# Mutations at the interface of a minibinder and the thioesterase YigI

The starting design is a 76-residue minibinder modelled against a sheet of YigI, a medium/long-chain acyl-CoA thioesterase from Planococcaceae.

Target sequence: MTTMKSVQQRFEESPFWQTLGLEYIHAEDGIAEIAFDYKKELNNVVGTMHGGVFMSALDTVMGIATHTLGFKDVITIQLETRFLKPVTHGRVKGLARIISQTRSTTIVEGRLYDEEDELVGFATGTFKGSN

Starting design: QTALELIEELLAEAGDNEELIAALRRYRARYLEVIAQGHEGEVYRSPDGGKGLTEEELKEFLRRMFKFDNESRRQQ

The predicted pose of the binder on its target:
């Protein structure tokens, strides 16, 4: 008998998740939260958190929120990110909430907050679920 | 302050935000179920499994959810 891995386990076992140092906090009912610490090794050329880290964290937490609908697999179709404030230290929290859904397509909103609890990033995206 | 006391405060501050109120009530009901089970160190666990939350982790999440939801309503 094969034991099915939870969504949390699947994400935590991913090399990408581990490379970014993401932490799973919570996910339920179309809402998800993750966290991670700023790493200077992931800075852009001007010495702040790379925009790719913003996008990767937002994509991840928004995908997890979509998984709360019960889909086995979720893939990103579209992601639009706004970079609002640089991050140079501390713990970052990411939160996502589903805005609307059809049978297999989900529109999701995500936000990143810095250690001072200020909004530093925002995204909307379209995710496709399948079983 | 317990997560239950925080939930009651957030419910009082939620105004007419029906989706947020419903979510807070679900968290309250589940918190009470999990507390009754007596898990060491955690006070919340999602019905579908996953990581259990400590009192402080649950409180931090609830505050952020409340802030997020209010910010989203203001954008609408």
């Amino acid at each position: 008998m094969t034991t099915m891995k939870s969504v949390q386990q699947r994400f935590e076992e991913s090399p990408f998740w581990q490379t970014l140092g993401l932490e799973y906090i919570h996910a339920e009912d179309g809402i998800a939260e993750i966290a991670f610490d700023y790493k200077k090794e992931l800075n852009n050329v001007v010495g702040t958190m790379h925009g790719g880290v913003f996008m990767s964290a937002l994509d991840t937490v928004m995908g997890i929120a979509t998984h709360t609908l019960g889909f086995k697999d979720v893939i990103t179709i579209q992601l639009e990110t706004r970079f609002l404030k640089p991050v140079t230290h501390g713990r970052v929290k990411g939160l996502a909430r589903i805005i609307s859904q059809t049978r297999s397509t989900t529109i999701v909103e995500g936000r990143l907050y810095d250690e001072e609890d200020e909004l530093v990033g925002f995204a909307t995206g379209t995710f496709k679920g399948s079983n | 302050q317990t997560a239950l006391e925080l939930i009651e405060e957030l419910l009082a501050e939620a105004g007419d935000n029906e989706e947020l109120i419903a979510a807070l009530r679900r968290y309250r009901a589940r918190y009470l179920e999990v507390i009754a089970q007596g898990h060491e160190g955690e006070v919340y666990r999602s019905p579908d499994g996953g990581k259990g939350l400590t009192e402080e982790e649950l409180k931090e999440f609830l505050r952020r959810m409340f802030k997020f939801d209010n910010e989203s309503r203001r954008q609408q």

The binder's second helix and two strands gather around target residues His26 to Asp29. Its third helix lies across the sheet, meeting the target's nonpolar Ile31 and Leu95, aromatic Tyr113 and surrounding charged residues. All structures and binding changes here are computed, not measured, and reflect how a structure prediction model rates each variant's interface. Each candidate is compared with the working design, the best one so far.

## 1. K51R

Put simply, K51R is predicted to make this binder stick to the target about as before. On the binder's second strand, Lys51 hydrogen-bonds to target Gln8 through its backbone, and arginine keeps both that bond and the positive charge, which may explain the tolerance. The mutation is not carried forward.

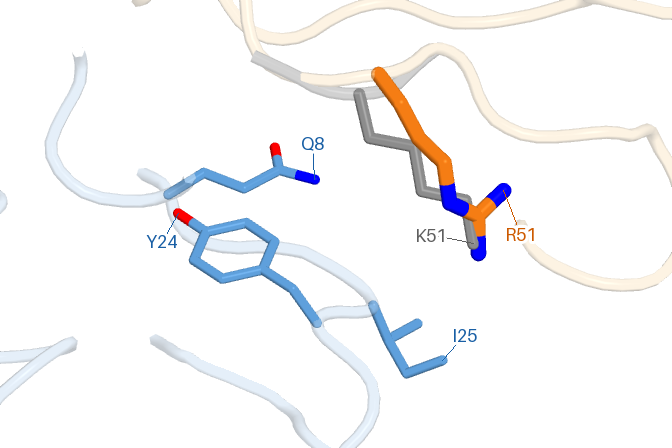
K51R near target Gln8, Tyr24 and Ile25, with the old side chain gray, the new one orange and target residues blue. The close-ups each come from a single predicted structure, whose polar contacts are dashed; a bond that most other predictions lack is treated as absent in the text.

## 2. K67Y

Swapping in K67Y is expected to leave a weaker binder. Lys67, on the binder's third helix, rests against target Tyr113 and hydrogen-bonds to the backbone of target Asp117. A rigid ring may fit there less well than a flexible chain, but the variant cannot be placed reliably. Lys67 stays.

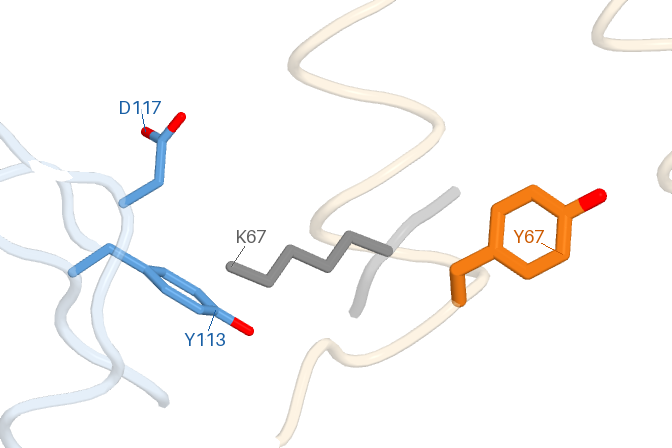
K67Y with target Tyr113 and Asp117.

## 3. E71D

With E71D, the binder appears in the model to bind much more tightly. Glu71, on the binder's third helix, forms a salt bridge with target Arg111 and both packs against and hydrogen-bonds to target Tyr113. The shorter aspartate keeps only the hydrogen bond. It may let the helix settle more comfortably, although the contacts alone do not explain the gain. This candidate becomes the working design.

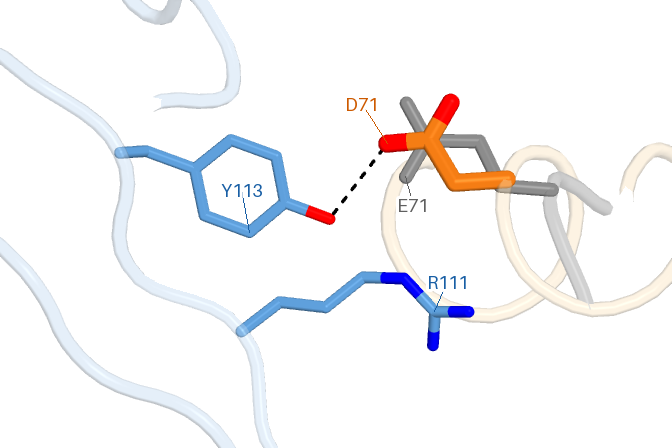
E71D with target Arg111 and Tyr113.

## 4. K67R

K67R gives what is predicted to be a far poorer binder than the working design. Arginine still lies against target Tyr113 and adds a hydrogen bond to the backbone of target Asp117. However, binder Asp71 loses its hydrogen bond to target Tyr113, as does binder Gln75 to target Arg111. The larger head group seems to disturb its neighbours along the helix, and lysine is retained.

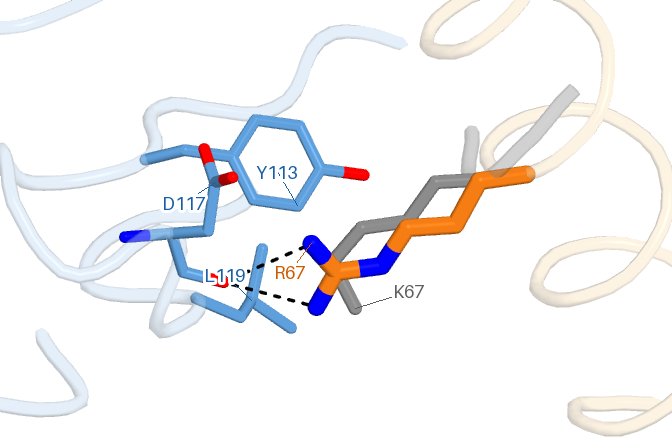
K67R with target Tyr113, Asp117 and Leu119.

## 5. D71H

D71H makes the modelled binder stick much less tightly. Histidine gives up aspartate's hydrogen bond to target Tyr113 and finds no lasting partner. Binder Lys67 and Phe68 also lose some packing, suggesting that the ring unsettles this stretch of helix. Asp71 stays.

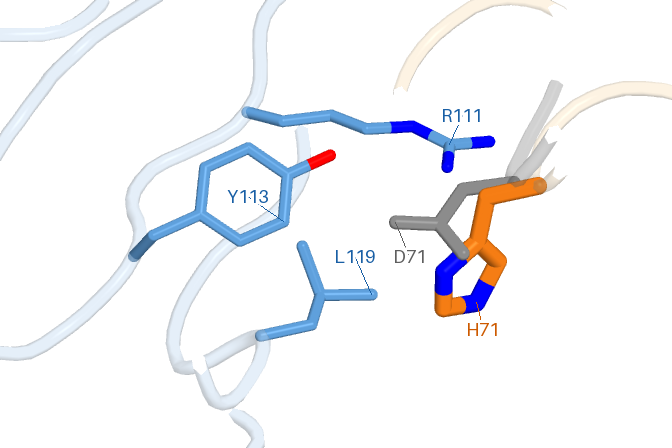
D71H with target Arg111, Tyr113 and Leu119.

## 6. K67D

Introducing K67D is expected to weaken binding greatly. The short aspartate loses lysine's packing against target Tyr113 and only grazes target Arg111. Salt bridges form from binder Glu60 to target Lys93 and from binder Asp71 to target Arg111, but binder Arg64 and Phe68 lose some packing. The new charge pairs apparently cannot make up for a looser fit, and the mutation is dropped.

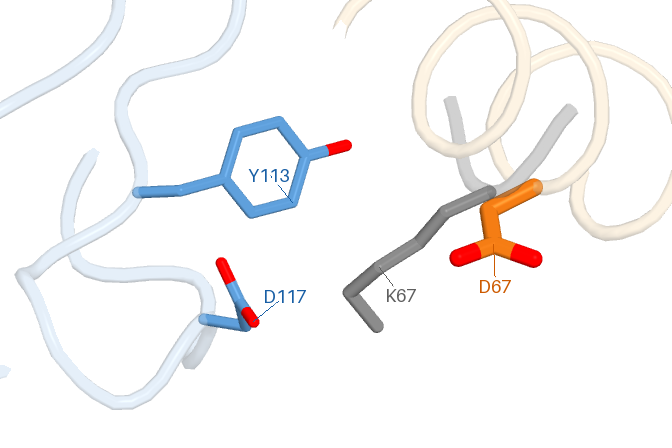
K67D with target Tyr113 and Asp117.

## 7. D48F and K67R

With D48F and K67R, the binder is predicted to bind less tightly. In the loop between the binder's strands, Asp48 has no stable partner, whereas phenylalanine reaches target Val7, Ala27, His67 and Thr68. Binder Arg67 keeps the packing against target Tyr113, but binder Gln75 again loses its bond to target Arg111. Given its effect alone, K67R is the likelier cause of the decline. The pair is not kept.

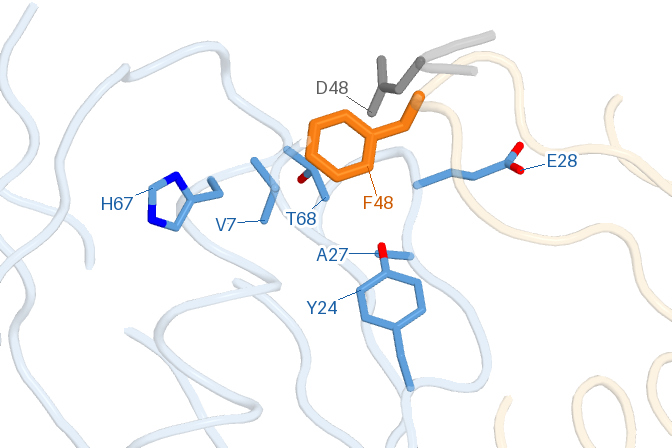
D48F with target Val7, Tyr24, Ala27, Glu28, His67 and Thr68.

## 8. F68R

F68R yields a far poorer predicted binder than the working design. From the binder's third helix, Phe68 covers target Leu95 to Arg97 and Glu109 to Arg111. Arginine holds no persistent contact there, and the binder shifts on the target. A flat, nonpolar ring probably suits this surface better than a positive charge placed near the target's own arginines. Phe68 stays.

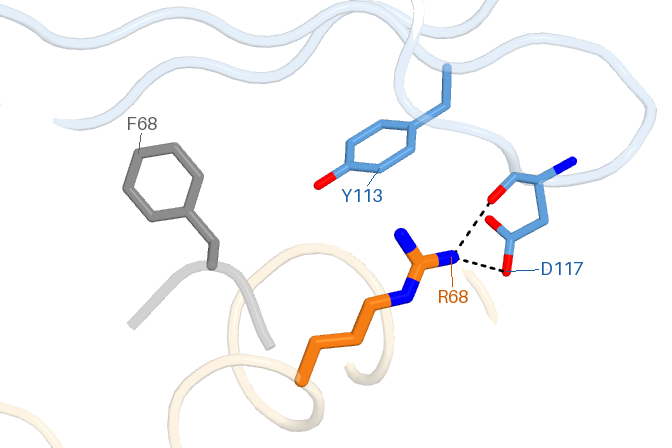
F68R with target Tyr113 and Asp117, the old binder laid onto the new pose.

## 9. D48F

Put simply, D48F makes this binder stick more tightly in the prediction. Replacing the unengaged loop aspartate, phenylalanine packs against Val7, His67 and Thr68 of the target's helices and Ala27 and Glu28 of its sheet. Burying the ring where these elements meet plausibly supplies the gain, and the result points to K67R as the liability in candidate 7. D48F joins E71D in the working design.

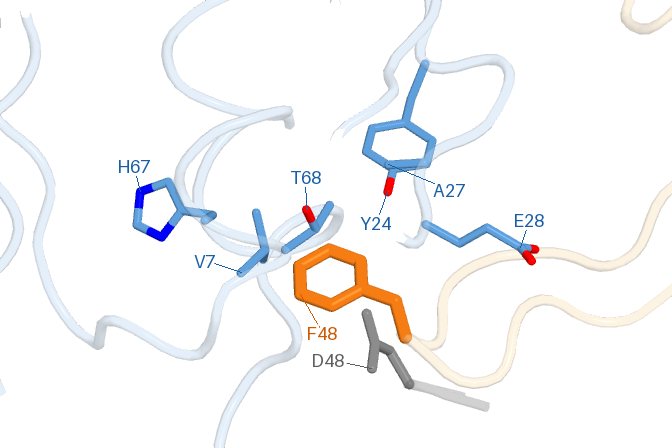
D48F with target Val7, Tyr24, Ala27, Glu28, His67 and Thr68.

## 10. F48G and L53G

Swapping in F48G and L53G is expected to leave a much weaker binder. The mutations remove both the loop's ring and the second-strand leucine that rests on target His26, and no dependable binding position emerges. Lost packing and a floppier backbone could both contribute, but the effects of the two mutations cannot be separated. Neither is kept.

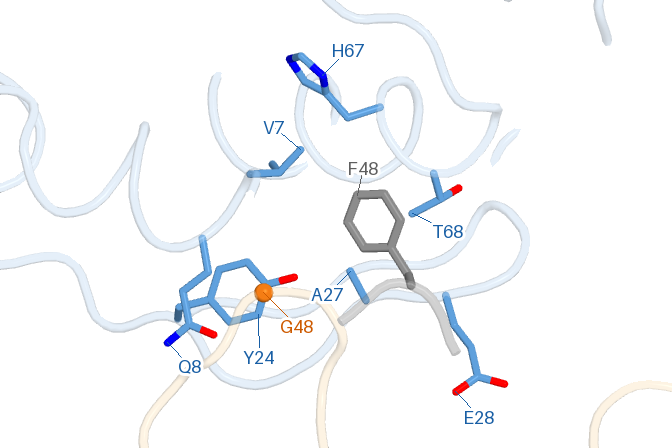
F48G with target Val7, Gln8, Tyr24, Ala27, Glu28, His67 and Thr68, the variant laid onto the earlier design's pose.

## 11. K67I and D71F

With K67I and D71F, the modelled binder appears to bind far less tightly. Binder Lys67 and Asp71 both engage target Tyr113, by packing and hydrogen bonding respectively. Phenylalanine cannot supply that bond, and branched isoleucine lacks lysine's reach, but the variant's placement is too uncertain to show what matters most. The working design is unchanged.

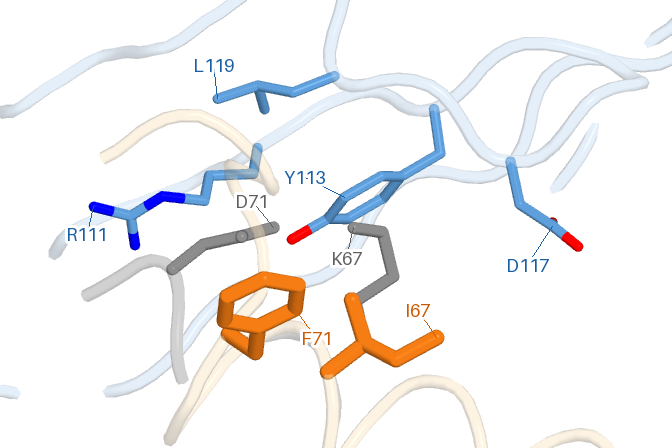
D71F and K67I with target Arg111, Tyr113, Asp117 and Leu119, the variant laid onto the earlier design's pose.

## 12. G49D and E57R

G49D and E57R together give a likely better binder than the working design, according to the prediction. Neither original residue engages the target consistently. Now Asp49 in the binder's loop hydrogen-bonds to target Tyr24, and Arg57 on its third helix forms a salt bridge with target Glu23. Binder Lys51 also trades its backbone bond to target Gln8 for packing against target Tyr24 and Ile25. The gain may come from this wider hold on the target's strand, though neither mutation can be credited alone. Both are carried forward.

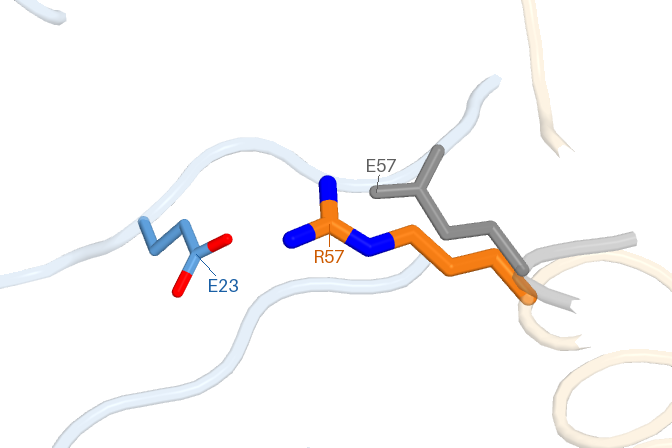
E57R with target Glu23.

## 13. K67W

K67W is predicted to make the binder stick much less tightly. Tryptophan lies against target Tyr113 as lysine does, but binder Gln75 loses its hold on target Arg111 and Phe122. As with arginine, extra bulk here seems to cost contacts farther along the helix. Lys67 stays.

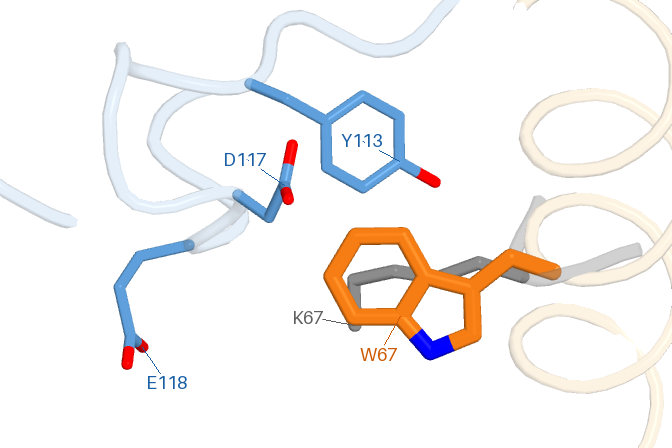
K67W with target Tyr113, Asp117 and Glu118.

## 14. K51E

Introducing K51E is expected to leave a weaker binder. Lysine's packing against target Tyr24 and Ile25 disappears, and glutamate merely brushes target Gln8. Binder Phe48 gains backbone hydrogen bonds with target Val7 and Gln8 but loses touch with target His67. The shorter, oppositely charged side chain may reseat the loop less favorably, and it is not adopted.

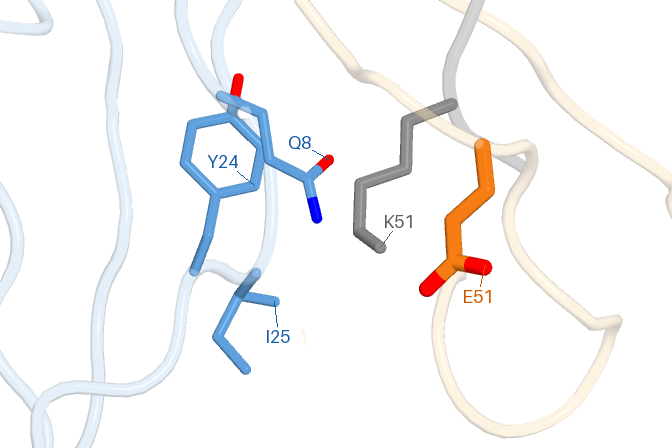
K51E with target Gln8, Tyr24 and Ile25.

## 15. F48N and K67R

With F48N and K67R, computed binding is far weaker. Binder Asn48 keeps part of the ring's packing and adds backbone-mediated hydrogen bonds with target Val7, Gln8, Tyr24 and Ala27, but no longer meets target Glu28 or His67. Binder Arg67 stays against target Tyr113 and bonds to the backbone of target Asp117. Since K67R alone causes a large decline in an earlier design, the effect of F48N is unresolved. Both are discarded.

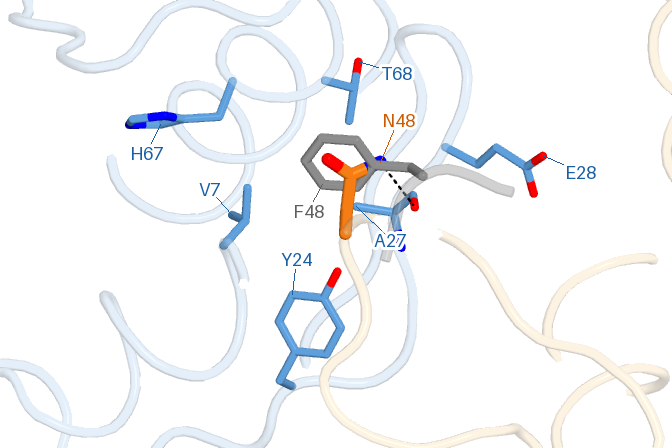
F48N with target Val7, Tyr24, Ala27, Glu28, His67 and Thr68.

## 16. K51M

K51M gives what is modelled as a far poorer binder than the working design. Methionine might seem able to copy lysine's packing against target Tyr24 and Ile25, yet the variant finds no convincing position. Together with the arginine and glutamate results, this suggests that positive charge matters here, although the contacts do not show why. Lys51 stays.

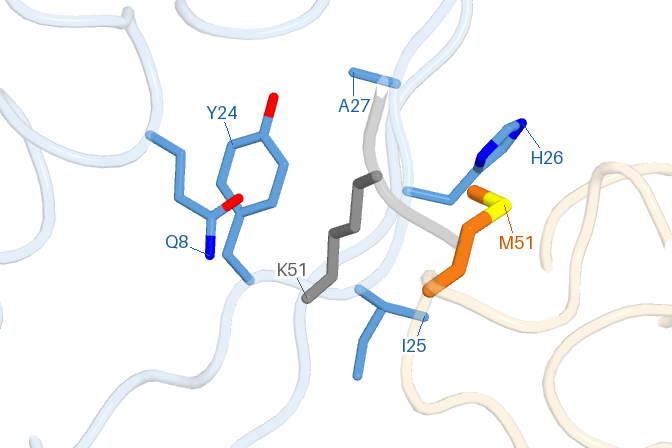
K51M with target Gln8, Tyr24, Ile25, His26 and Ala27, the variant laid onto the earlier design's pose.

## 17. F61R

Put simply, F61R is predicted to make this binder stick much less tightly. Phe61, on the binder's third helix, sits against target His26, Ile31, Glu33 and Leu95. The variant's placement is uncertain, but burying a charge against isoleucine and leucine is probably costly even with a glutamate nearby. Phe61 is retained.

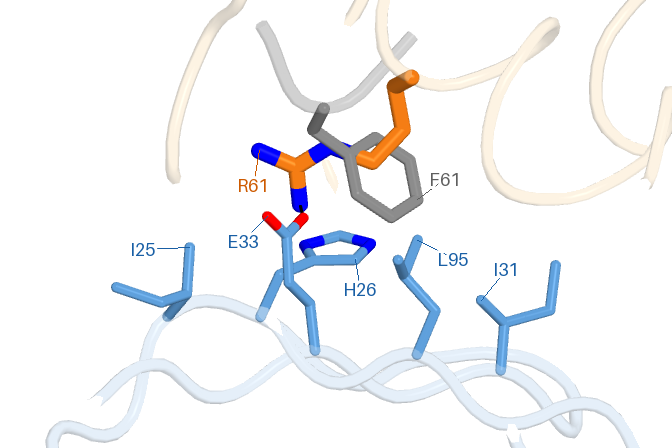
F61R with target Ile25, His26, Ile31, Glu33 and Leu95.

## 18. Y27D

Swapping in Y27D is expected to leave a much weaker binder. Tyr27, on the binder's second helix, hydrogen-bonds to target His26 and packs against it and target Glu28. The variant cannot be positioned with confidence. Aspartate probably lacks the reach for these contacts and may be repelled by target Glu28. Tyr27 stays.

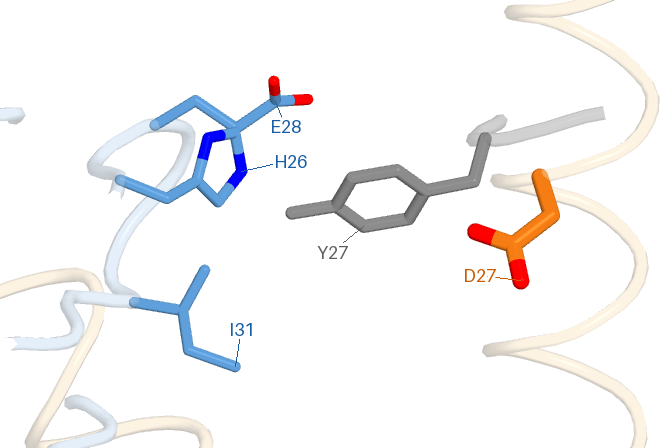
Y27D with target His26, Glu28 and Ile31, the variant laid onto the earlier design's pose.

## The final design and what the predictions favor

The best design is candidate 12, carrying D48F, G49D, E57R and E71D. Its interface is confidently modelled, and it is predicted to bind far better than the starting design.

Final design: QTALELIEELLAEAGDNEELIAALRRYRARYLEVIAQGHEGEVYRSPFDGKGLTEERLKEFLRRMFKFDNDSRRQQ

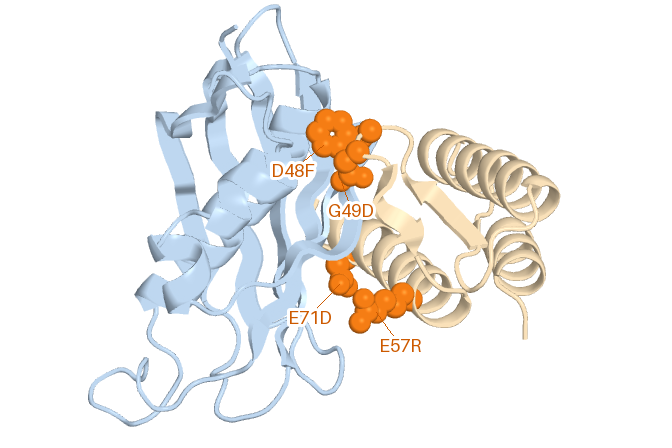
The whole final complex, with the target pale blue, the binder pale orange and the side chains that differ from the start as orange spheres.

The predictions favor an interface built on aromatic rings: binder Tyr27 against target His26, binder Phe61 over target Ile31 and Leu95, and binder Phe68 across the strands bearing target Ala96 and Gly110. Binder Phe48 extends this packing to the target's helices.

Around these rings, they favor polar side chains of particular size and charge. At binder position 71, a short aspartate bonding to target Tyr113 does best. Binder position 67 prefers lysine to every alternative tried, even arginine, while position 51 appears to need a long, positive side chain. Binder Asp49 and Arg57, tested only together, help as a pair facing target Tyr24 and Glu23.

The predictions disfavor charged replacements for the rings, stripping binder positions 48 and 53 together to glycine, and added bulk beside target Tyr113. An extra hydrogen bond or salt bridge does not by itself signal tighter predicted binding, particularly when neighbouring contacts are lost.